# Reading a nanobody's interface with YabP

The target, sporulation protein YabP from Proteinivoraceae: MSLEKQRENKEHKLVLTNQKKLEITGIEEVDSFNQEEIILVTFDNDLLAIKGEDLNVKNLSTDVGKVSIEGTVYEIIYAADKDSGKKGKGIIGKLFR

The starting binder, a nanobody (VHH): QVQLQESGGGLVQAGGSLRLSCAASGRGFSINDMGWYRQAPGKERELVATISSGGSTNYADSVRGRFTIARDNAKNTVYLQMNSLNPEDTAVYYCNALVEDLLGGEVTDYWGQGTQVTVSS

Here is the predicted structure of the unmutated complex.
């Protein structure tokens, strides 16, 4: 079979409750996570940065494409990154500040 | 219907290593992501590492480079190799599996009872 495997057409959705609970769908990969910053890759290969305080990943599934985060969320930032690797350093540098 | 059994915890001195194992048993299911979480006294349970059915891994920054997650899909078993342990790694470690019912296609979380890891200075 030579056809590209079609990605499951899953909705990318964020639900933030009281700045404390963030549920995200449509996530392909987690690039990094700690208590101050979580960097995700969406199914469309966009970078998504969650910045905050006392962040805790409560659930993560790349098979299902879901992430559940608790903590205080200060920023939610999207950055387009069509080229993996070094071309995204400028944008990622701003996300990490 | 799915049962998870952890093993391999214990007491170890700082700088030491432990290997945790978790086997899933049951029938009529397939296992998606598997992972390890931990809960230290007085803290909320936190994600340590996950591994997808295809072998893709994710690690908390606090353990990256020291811990390695691996799985054996034929045995429905996930492992956590823990190297360069320090006292902050002291916690109860819980195995987690996302399980898909082959008949209905629903995905449900299952958790083990936990295994204690204690790292002394």
């Amino acid at each position: 079979m030579s056809l590209e495997k079609q990605r499951e057409n899953k909705e990318h959705k964020l639900v933030l409750t009281n700045q404390k609970k963030l549920e995200i769908t449509g996530i392909e990969e987690v690039d990094s996570f700690n208590q101050e910053e979580i960097i995700l890759v969406t199914f469309d290969n966009d970078l998504l940065a969650i910045k905050g305080e006392d962040l805790n990943v409560k659930n993560l599934s790349t098979d299902v494409g879901k992430v559940s985060i608790e903590g205080t969320v200060y920023e939610i930032i999207y950055a387009a990154d069509k080229d993996s690797g070094k071309k995204g350093k400028g944008i990622i540098g701003k996300l990490f500040r | 219907q799915v049962q998870l059994q952890e093993s391999g915890g214990g007491l170890v001195q700082a700088g030491g290593s432990l290997r945790l194992s978790c086997a899933a048993s049951g029938r009529g299911f397939s296992i998606n992501d598997m992972g390890w979480y931990r809960q230290a006294p007085g803290k909320e349970r936190e994600l340590v590492a996950t591994i997808s059915s295809g072998g893709s891994t994710n690690y908390a920054d606090s353990v990256r480079g020291r811990f390695t997650i691996a799985r054996d899909n034929a045995k429905n078993t996930v492992y956590l190799q823990m190297n360069s342990l320090n006292p902050e790694d002291t916690a109860v470690y819980y195995c987690n599996a996302l399980v898909e019912d082959l008949l209905g296609g629903e995905v449900t979380d299952y958790w083990g009872q936990g295994t204690q890891v204690t790292v002394s200075s």

The site is mostly strand, taking in target residues 23–24, 30–34, 56–61 and 66–68, with a loop at Thr62, Asp63 and Val64. Numbering is sequential along each chain and follows no antibody scheme. Every structure and outcome here is computed, and no affinity is measured.

Each variant mutates the running best and is compared with it. At first that is the starting binder, which has no reliably modelled pose, so its contacts are unknown.

## The CDR loops and the target's strands

Q: Variant 1 changes Asp33 to His in CDR1. Should I worry that this will wreck binding?

A: Binding is indeed predicted to worsen. The acid gives way to a larger ring, but the pose remains uncertain, so no contact explains the loss.

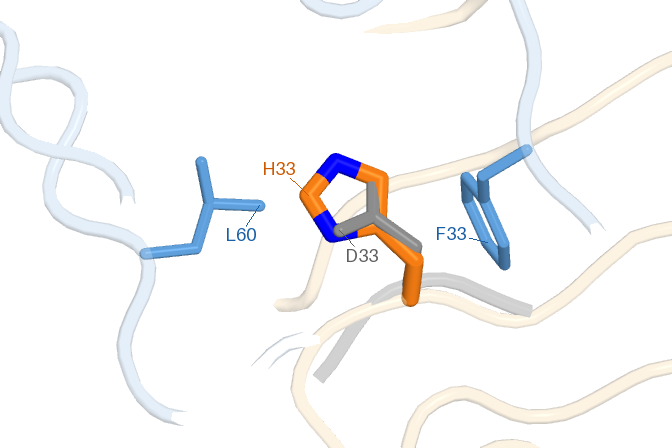
Asp33 to His near target Phe33 and Leu60, with the old binder laid onto the new pose; the old side chain is gray, the new one orange and the target's residues blue. Each close-up shows one of several predicted models, with close polar atoms joined by dashes; the text counts only contacts that most of the models share.

Q: Suppose Asp33 to Leu were introduced instead. What would happen?

A: Predicted binding would weaken, again without a dependable pose. A hydrophobic side chain seems no substitute for the acid.

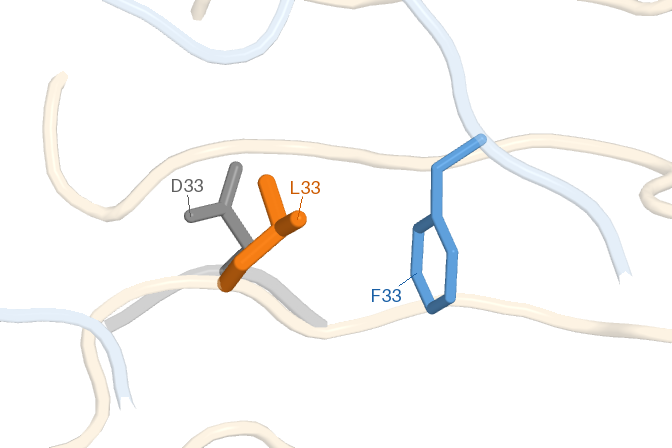
Asp33 to Leu near target Phe33, with the old binder laid onto the new pose.

Q: After Asp109 to Asn in CDR3, does the binder bind more or less avidly?

A: Less avidly, the prediction says. Asn keeps the shape and drops the charge, but there is no trustworthy pose to interpret.

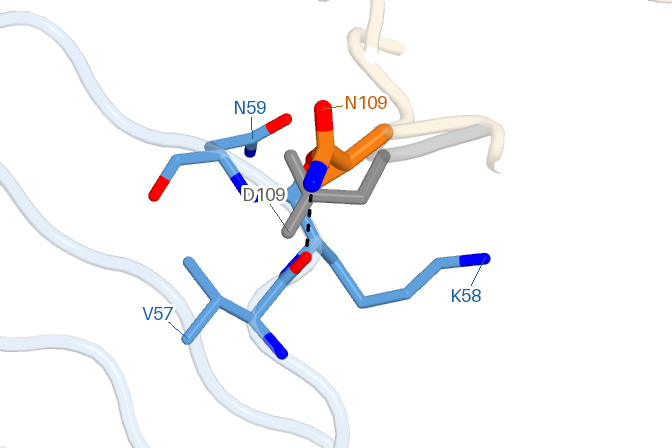
Asp109 to Asn near target Val57, Lys58 and Asn59, with the old binder laid onto the new pose.

Q: Weaker or stronger: the binder with Thr50 to Val in CDR2?

A: Neither, by prediction. Val swaps a hydroxyl for a methyl and rests against target Leu60, a sensible hydrophobic pairing that brings no clear gain. The starting binder remains the running best.

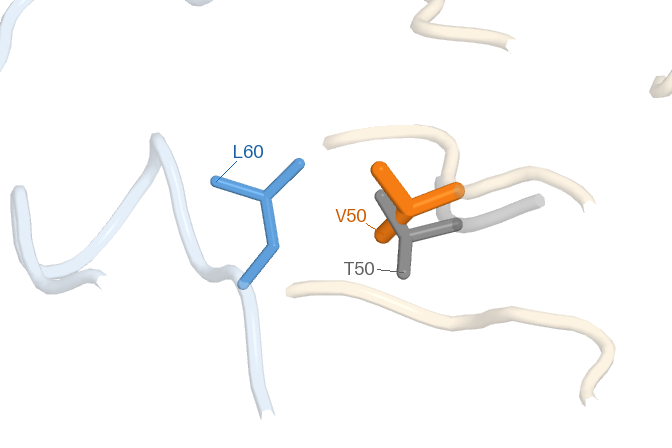
Thr50 to Val beside target Leu60.

Q: Variant 5 combines Asn32 to Met and Asp33 to Gly in CDR1 with Ser52 to Arg in CDR2. Is there cause for concern?

A: Yes, computed binding worsens. The pose is unresolved, and no single mutation can be blamed.

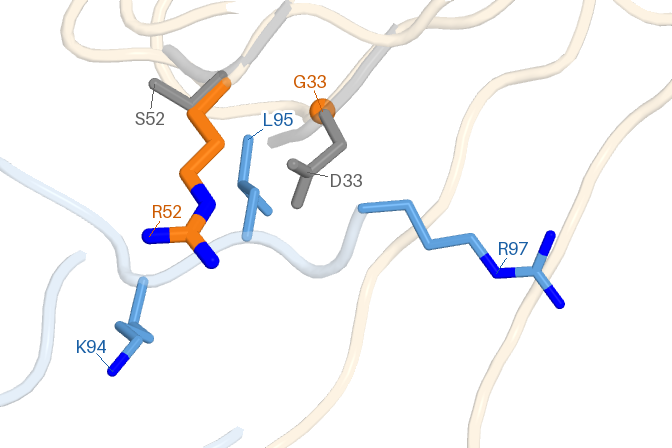
Asp33 to Gly and Ser52 to Arg near target Lys94, Leu95 and Arg97, with the old binder laid onto the new pose.

Q: What if Asn58 to Gln were introduced in CDR2?

A: Binding is expected to improve, and this becomes the running best. A credible pose emerges, with Gln58 lying against target Val30 and Leu60. Its extra methylene probably helps it reach these hydrophobic side chains.

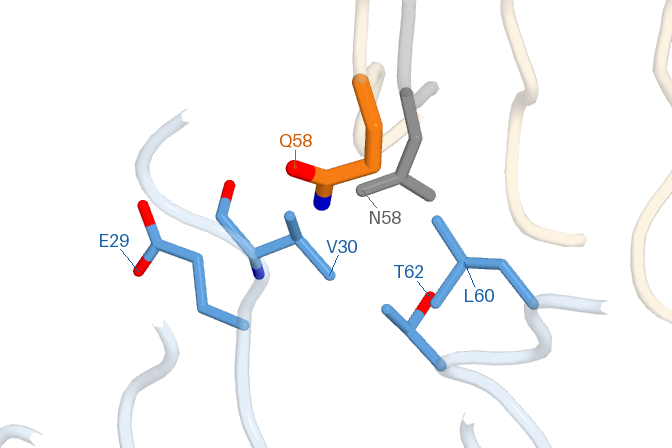
Asn58 to Gln among target Glu29, Val30, Leu60 and Thr62.

## Around target residues 59 to 64

Q: The binder's Asp33 now hydrogen-bonds to target Ser61, Thr62 and the loop backbone, close to the like charge of target Asp63. Is binding more or less avid after Asp33 to Asn?

A: Less avid, in the model. Asn removes the repulsion and keeps the bonds to the loop, but loses the one to Ser61. The binder's Arg45 also loses its backbone bond to target Asn56. A carboxylate's strength as a hydrogen-bond acceptor may outweigh the nearby charge.

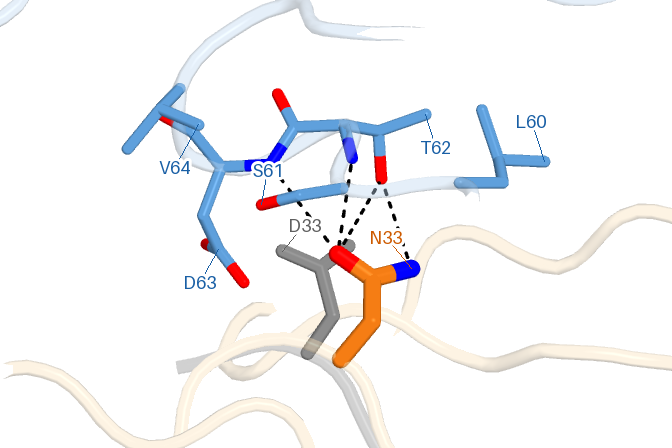
Asp33 to Asn beside target Ser61, Thr62 and Asp63.

Q: The binder's Tyr59 grazes target Phe33, its Glu106 has no steady partner, and its Asp109 hydrogen-bonds to target Asn59. Weaker or stronger with Tyr59 to Ala, Glu106 to Trp and Asp109 to Gln?

A: Much weaker, by prediction. The pose becomes unreliable, and this variant alone cannot show which mutation is responsible.

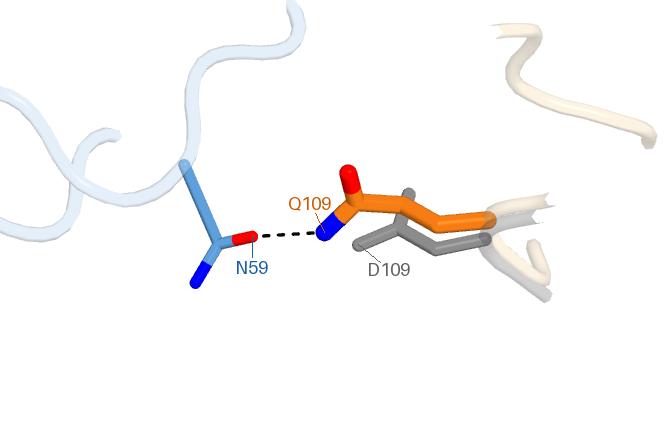
Asp109 to Gln, one of this variant's mutations, beside target Asn59.

Q: Should I worry about Tyr59 to Ala alone, given the ring's faint contact with target Phe33?

A: Yes, binding is predicted to worsen, and the pose is again uncertain. So light a contact does not explain the loss; perhaps the ring supports the binder's own CDR2.

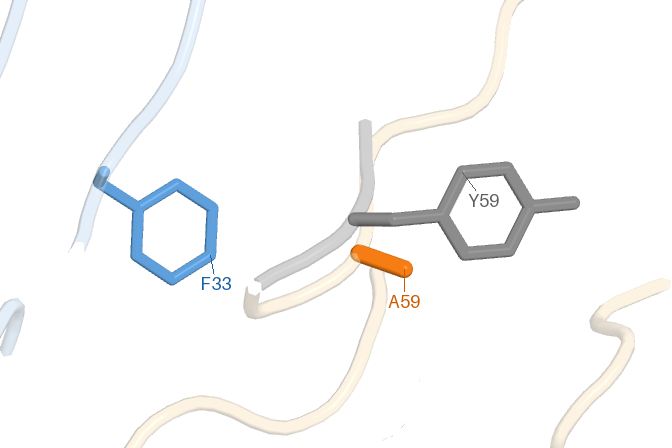
Tyr59 to Ala near target Phe33.

Q: Suppose Asp109 to Gln were made alone, replacing the hydrogen-bond partner of target Asn59. What follows?

A: Little change in predicted binding. Gln merely brushes Asn59, so that bond seems dispensable. The mutation is not kept.

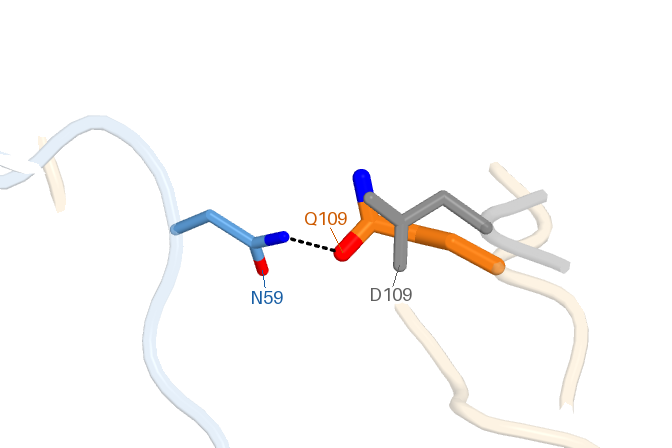
Asp109 to Gln beside target Asn59.

Q: The binder's Asn32 rests on target Asp63, its Glu106 lacks a steady contact, and its Val107 skims target Val64. After Asn32 to Lys, Glu106 to Trp and Val107 to Pro, is binding more or less avid?

A: Far more avid, the model suggests, and all three carry into the new running best. Lys32 lies against target Leu3 and Asp63, Pro107 meets Leu3, and Trp106 just reaches target Gln6. Lysine may suit the acidic loop and proline may stiffen CDR3, but the credit belongs to the set.

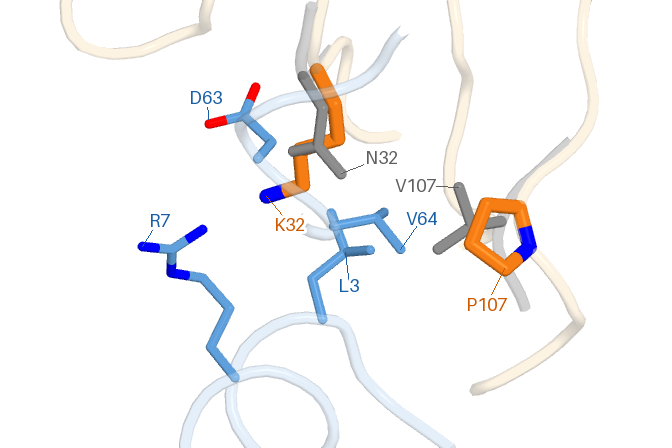
Asn32 to Lys and Val107 to Pro near target Leu3, Arg7, Asp63 and Val64.

Q: The binder's Ser53 hydrogen-bonds to target Asp63 through both side chain and backbone. Weaker or stronger with Ser53 to Ile?

A: Much weaker, as computed. Ile keeps the backbone bond and presses against Asp63, but has no hydroxyl to offer. Covering a carboxylate with hydrocarbon is probably costly.

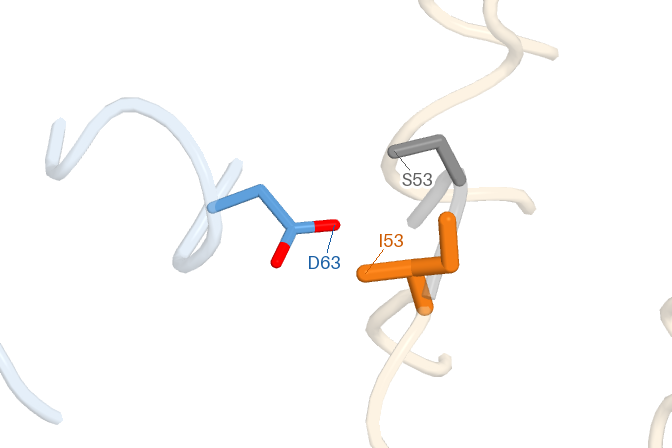
Ser53 to Ile beside target Asp63.

## CDR3 and the edges of the site

Q: The binder's Asp109 still hydrogen-bonds to target Asn59. Might Asp109 to Gln harm the current running best?

A: No, it is predicted to enhance binding, and it is kept. The pose shifts, with Gln109 bonding to the backbone of target Lys58 and resting on Asn59. The binder's Leu98 meets target Ser61, the backbones of its Gly104 and Gly105 bond to target Lys66, and its Glu44 leaves the like charge of target Glu70. Gln's reach may suit the remodelled CDR3, since the same mutation was neutral before.

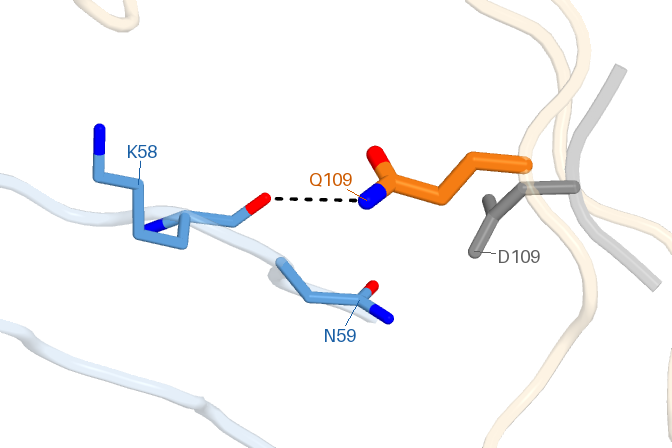
Asp109 to Gln beside target Lys58 and Asn59.

Q: The binder's Ser53 bonds to target Asp63 and its Gly105 to Lys66, while its Trp106 now lies across target Glu23, Lys66, Val67 and Ser68. What would Ser53 to Asp, Gly105 to Ser and Trp106 to Tyr do together?

A: Predicted binding would fall sharply, leaving no dependable pose. An acid facing Asp63, a less flexible backbone and a smaller ring are all plausible causes, and none is isolated.

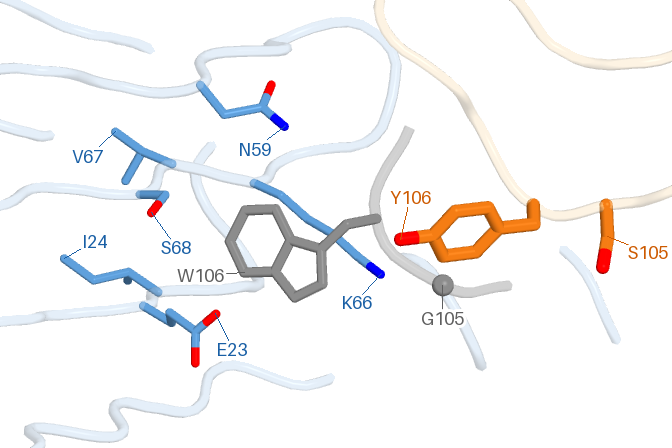
Trp106 to Tyr and Gly105 to Ser near target Glu23, Lys66, Val67 and Ser68, with the variant laid onto the earlier design's pose.

Q: The binder's Asp101 has no steady target contact. Is binding more or less avid after Asp101 to Glu?

A: Far less avid, by prediction. Glu finds no partner either, yet the binder's Leu98, Gly104 and Gly105 lose their contacts, and its Glu44 again nears target Glu70. The shorter acid may help hold CDR3 in shape.

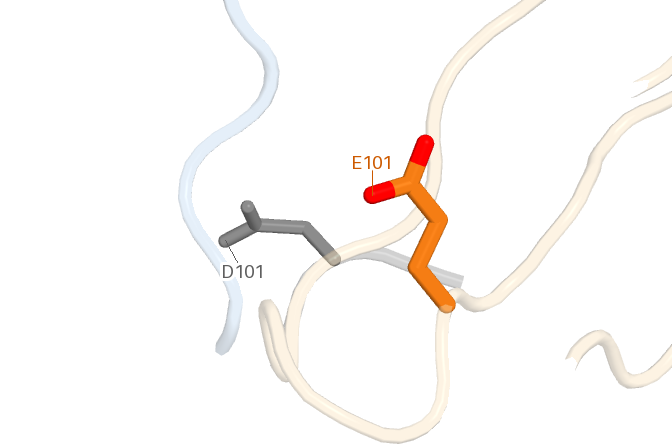
Asp101 to Glu, with the old binder laid onto the new pose and no target residue close enough to draw.

Q: The binder's Tyr59 still only grazes target Phe33. Weaker or stronger with Tyr59 to Ala in this background?

A: Neither, in the model, so it is not adopted. Ala also grazes Phe33, while the binder's Tyr37 gains contact with target Lys58 and its Glu44 approaches target Glu70. Any support from the ring seems to matter less in this design.

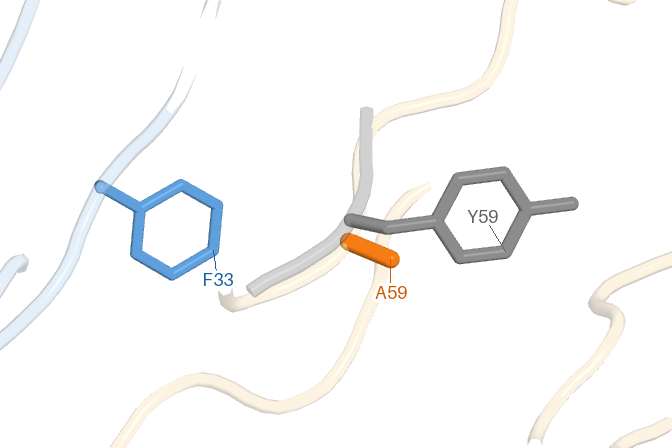
Tyr59 to Ala near target Phe33.

Q: The binder's Ser52 skims target Thr62 and Asp63, its Tyr59 grazes Phe33, and its Leu98 rests on Ser61. Should I worry about Ser52 to Asp, Tyr59 to Glu and Leu98 to Met?

A: Yes, predicted binding drops steeply. Asp52 bonds to target Thr62 but sits near Asp63, Glu59 still grazes Phe33, and Met98 adds contact with Leu60. The binder's Asp33 loses its bond to the Thr62 side chain, Trp106 leaves target Glu23, and Gln109 trades the target's Lys58 backbone for Asn59. Crowding acids together may hurt, though the mutations are not separated.

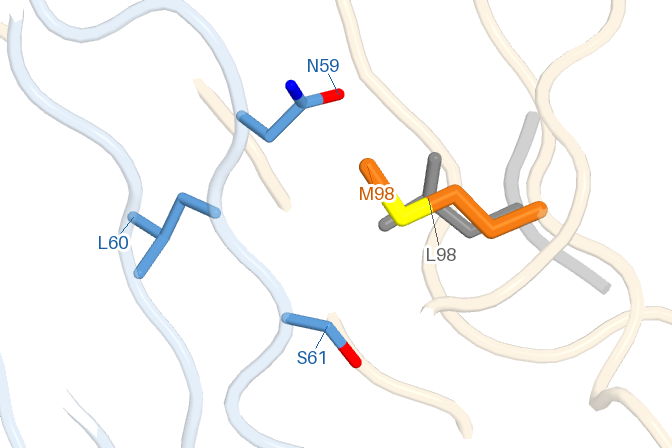
Leu98 to Met, one of this variant's mutations, beside target Asn59, Leu60 and Ser61.

Q: The binder's Pro107 now lightly touches target Asn59, Ser61 and Lys66. Suppose Pro107 to Thr were introduced. What would happen?

A: Binding is expected to weaken greatly. Thr only brushes target Val64, and the binder loses Asp33's bond to the Thr62 side chain, Leu98's contact with Ser61 and Gly104's bond to Lys66. Proline's rigidity probably positions its neighbours.

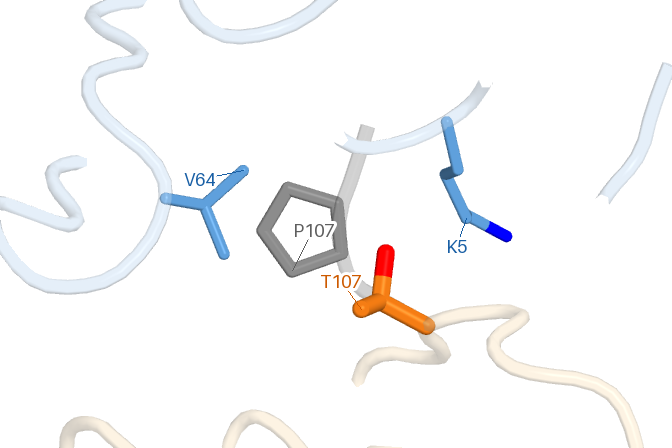
Pro107 to Thr near target Lys5 and Val64, with the old binder laid onto the new pose.

## The whole interface

The best design overall is variant 13, carrying Asn32 to Lys, Asn58 to Gln, Glu106 to Trp, Val107 to Pro and Asp109 to Gln. It has a confidently modelled interface and is predicted to bind far better than the start.

Its sequence: QVQLQESGGGLVQAGGSLRLSCAASGRGFSIKDMGWYRQAPGKERELVATISSGGSTQYADSVRGRFTIARDNAKNTVYLQMNSLNPEDTAVYYCNALVEDLLGGWPTQYWGQGTQVTVSS

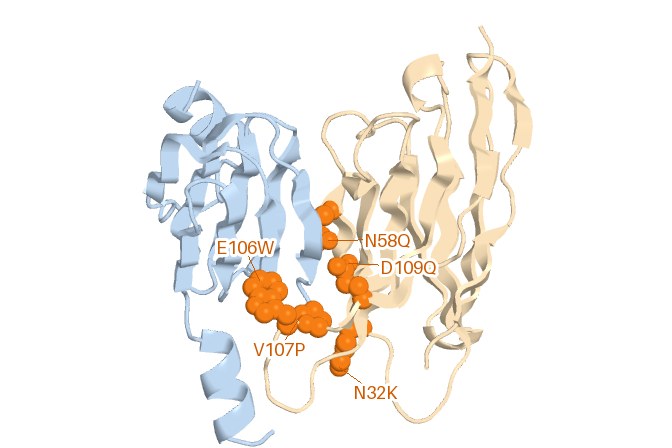
The final complex, with the target pale blue, the binder pale orange and side chains that differ from the start as orange spheres.

At the target's Ser61–Asp63 stretch, the predictions favor small hydrogen-bonding partners, namely the binder's Asp33 and Ser53, with Lys32 alongside. Target Val30, Phe33, Val57 and Leu60 form a hydrophobic patch, covered by the binder's Leu47, Ala60 and long Gln58. The framework adds polar anchors, untested by mutation: Glu44 pairs with target Lys58 and Asn56, Asp61 with Phe33's backbone and Asn34, and Arg64 with Asp31's backbone.

In CDR3, the favored arrangement has Asp101 and Pro107 apparently shaping the loop, Gly104 and Gly105 offering backbone to target Lys66, a broad Trp106 covering the neighbouring strands, and Gln109 reaching the backbone of target Lys58. The predictions argue against replacing the binder's Asp33, putting a hydrophobic side chain at 53, or disturbing 101 and 107 just because they touch little. More tentatively, they discourage extra acids near target Asp63.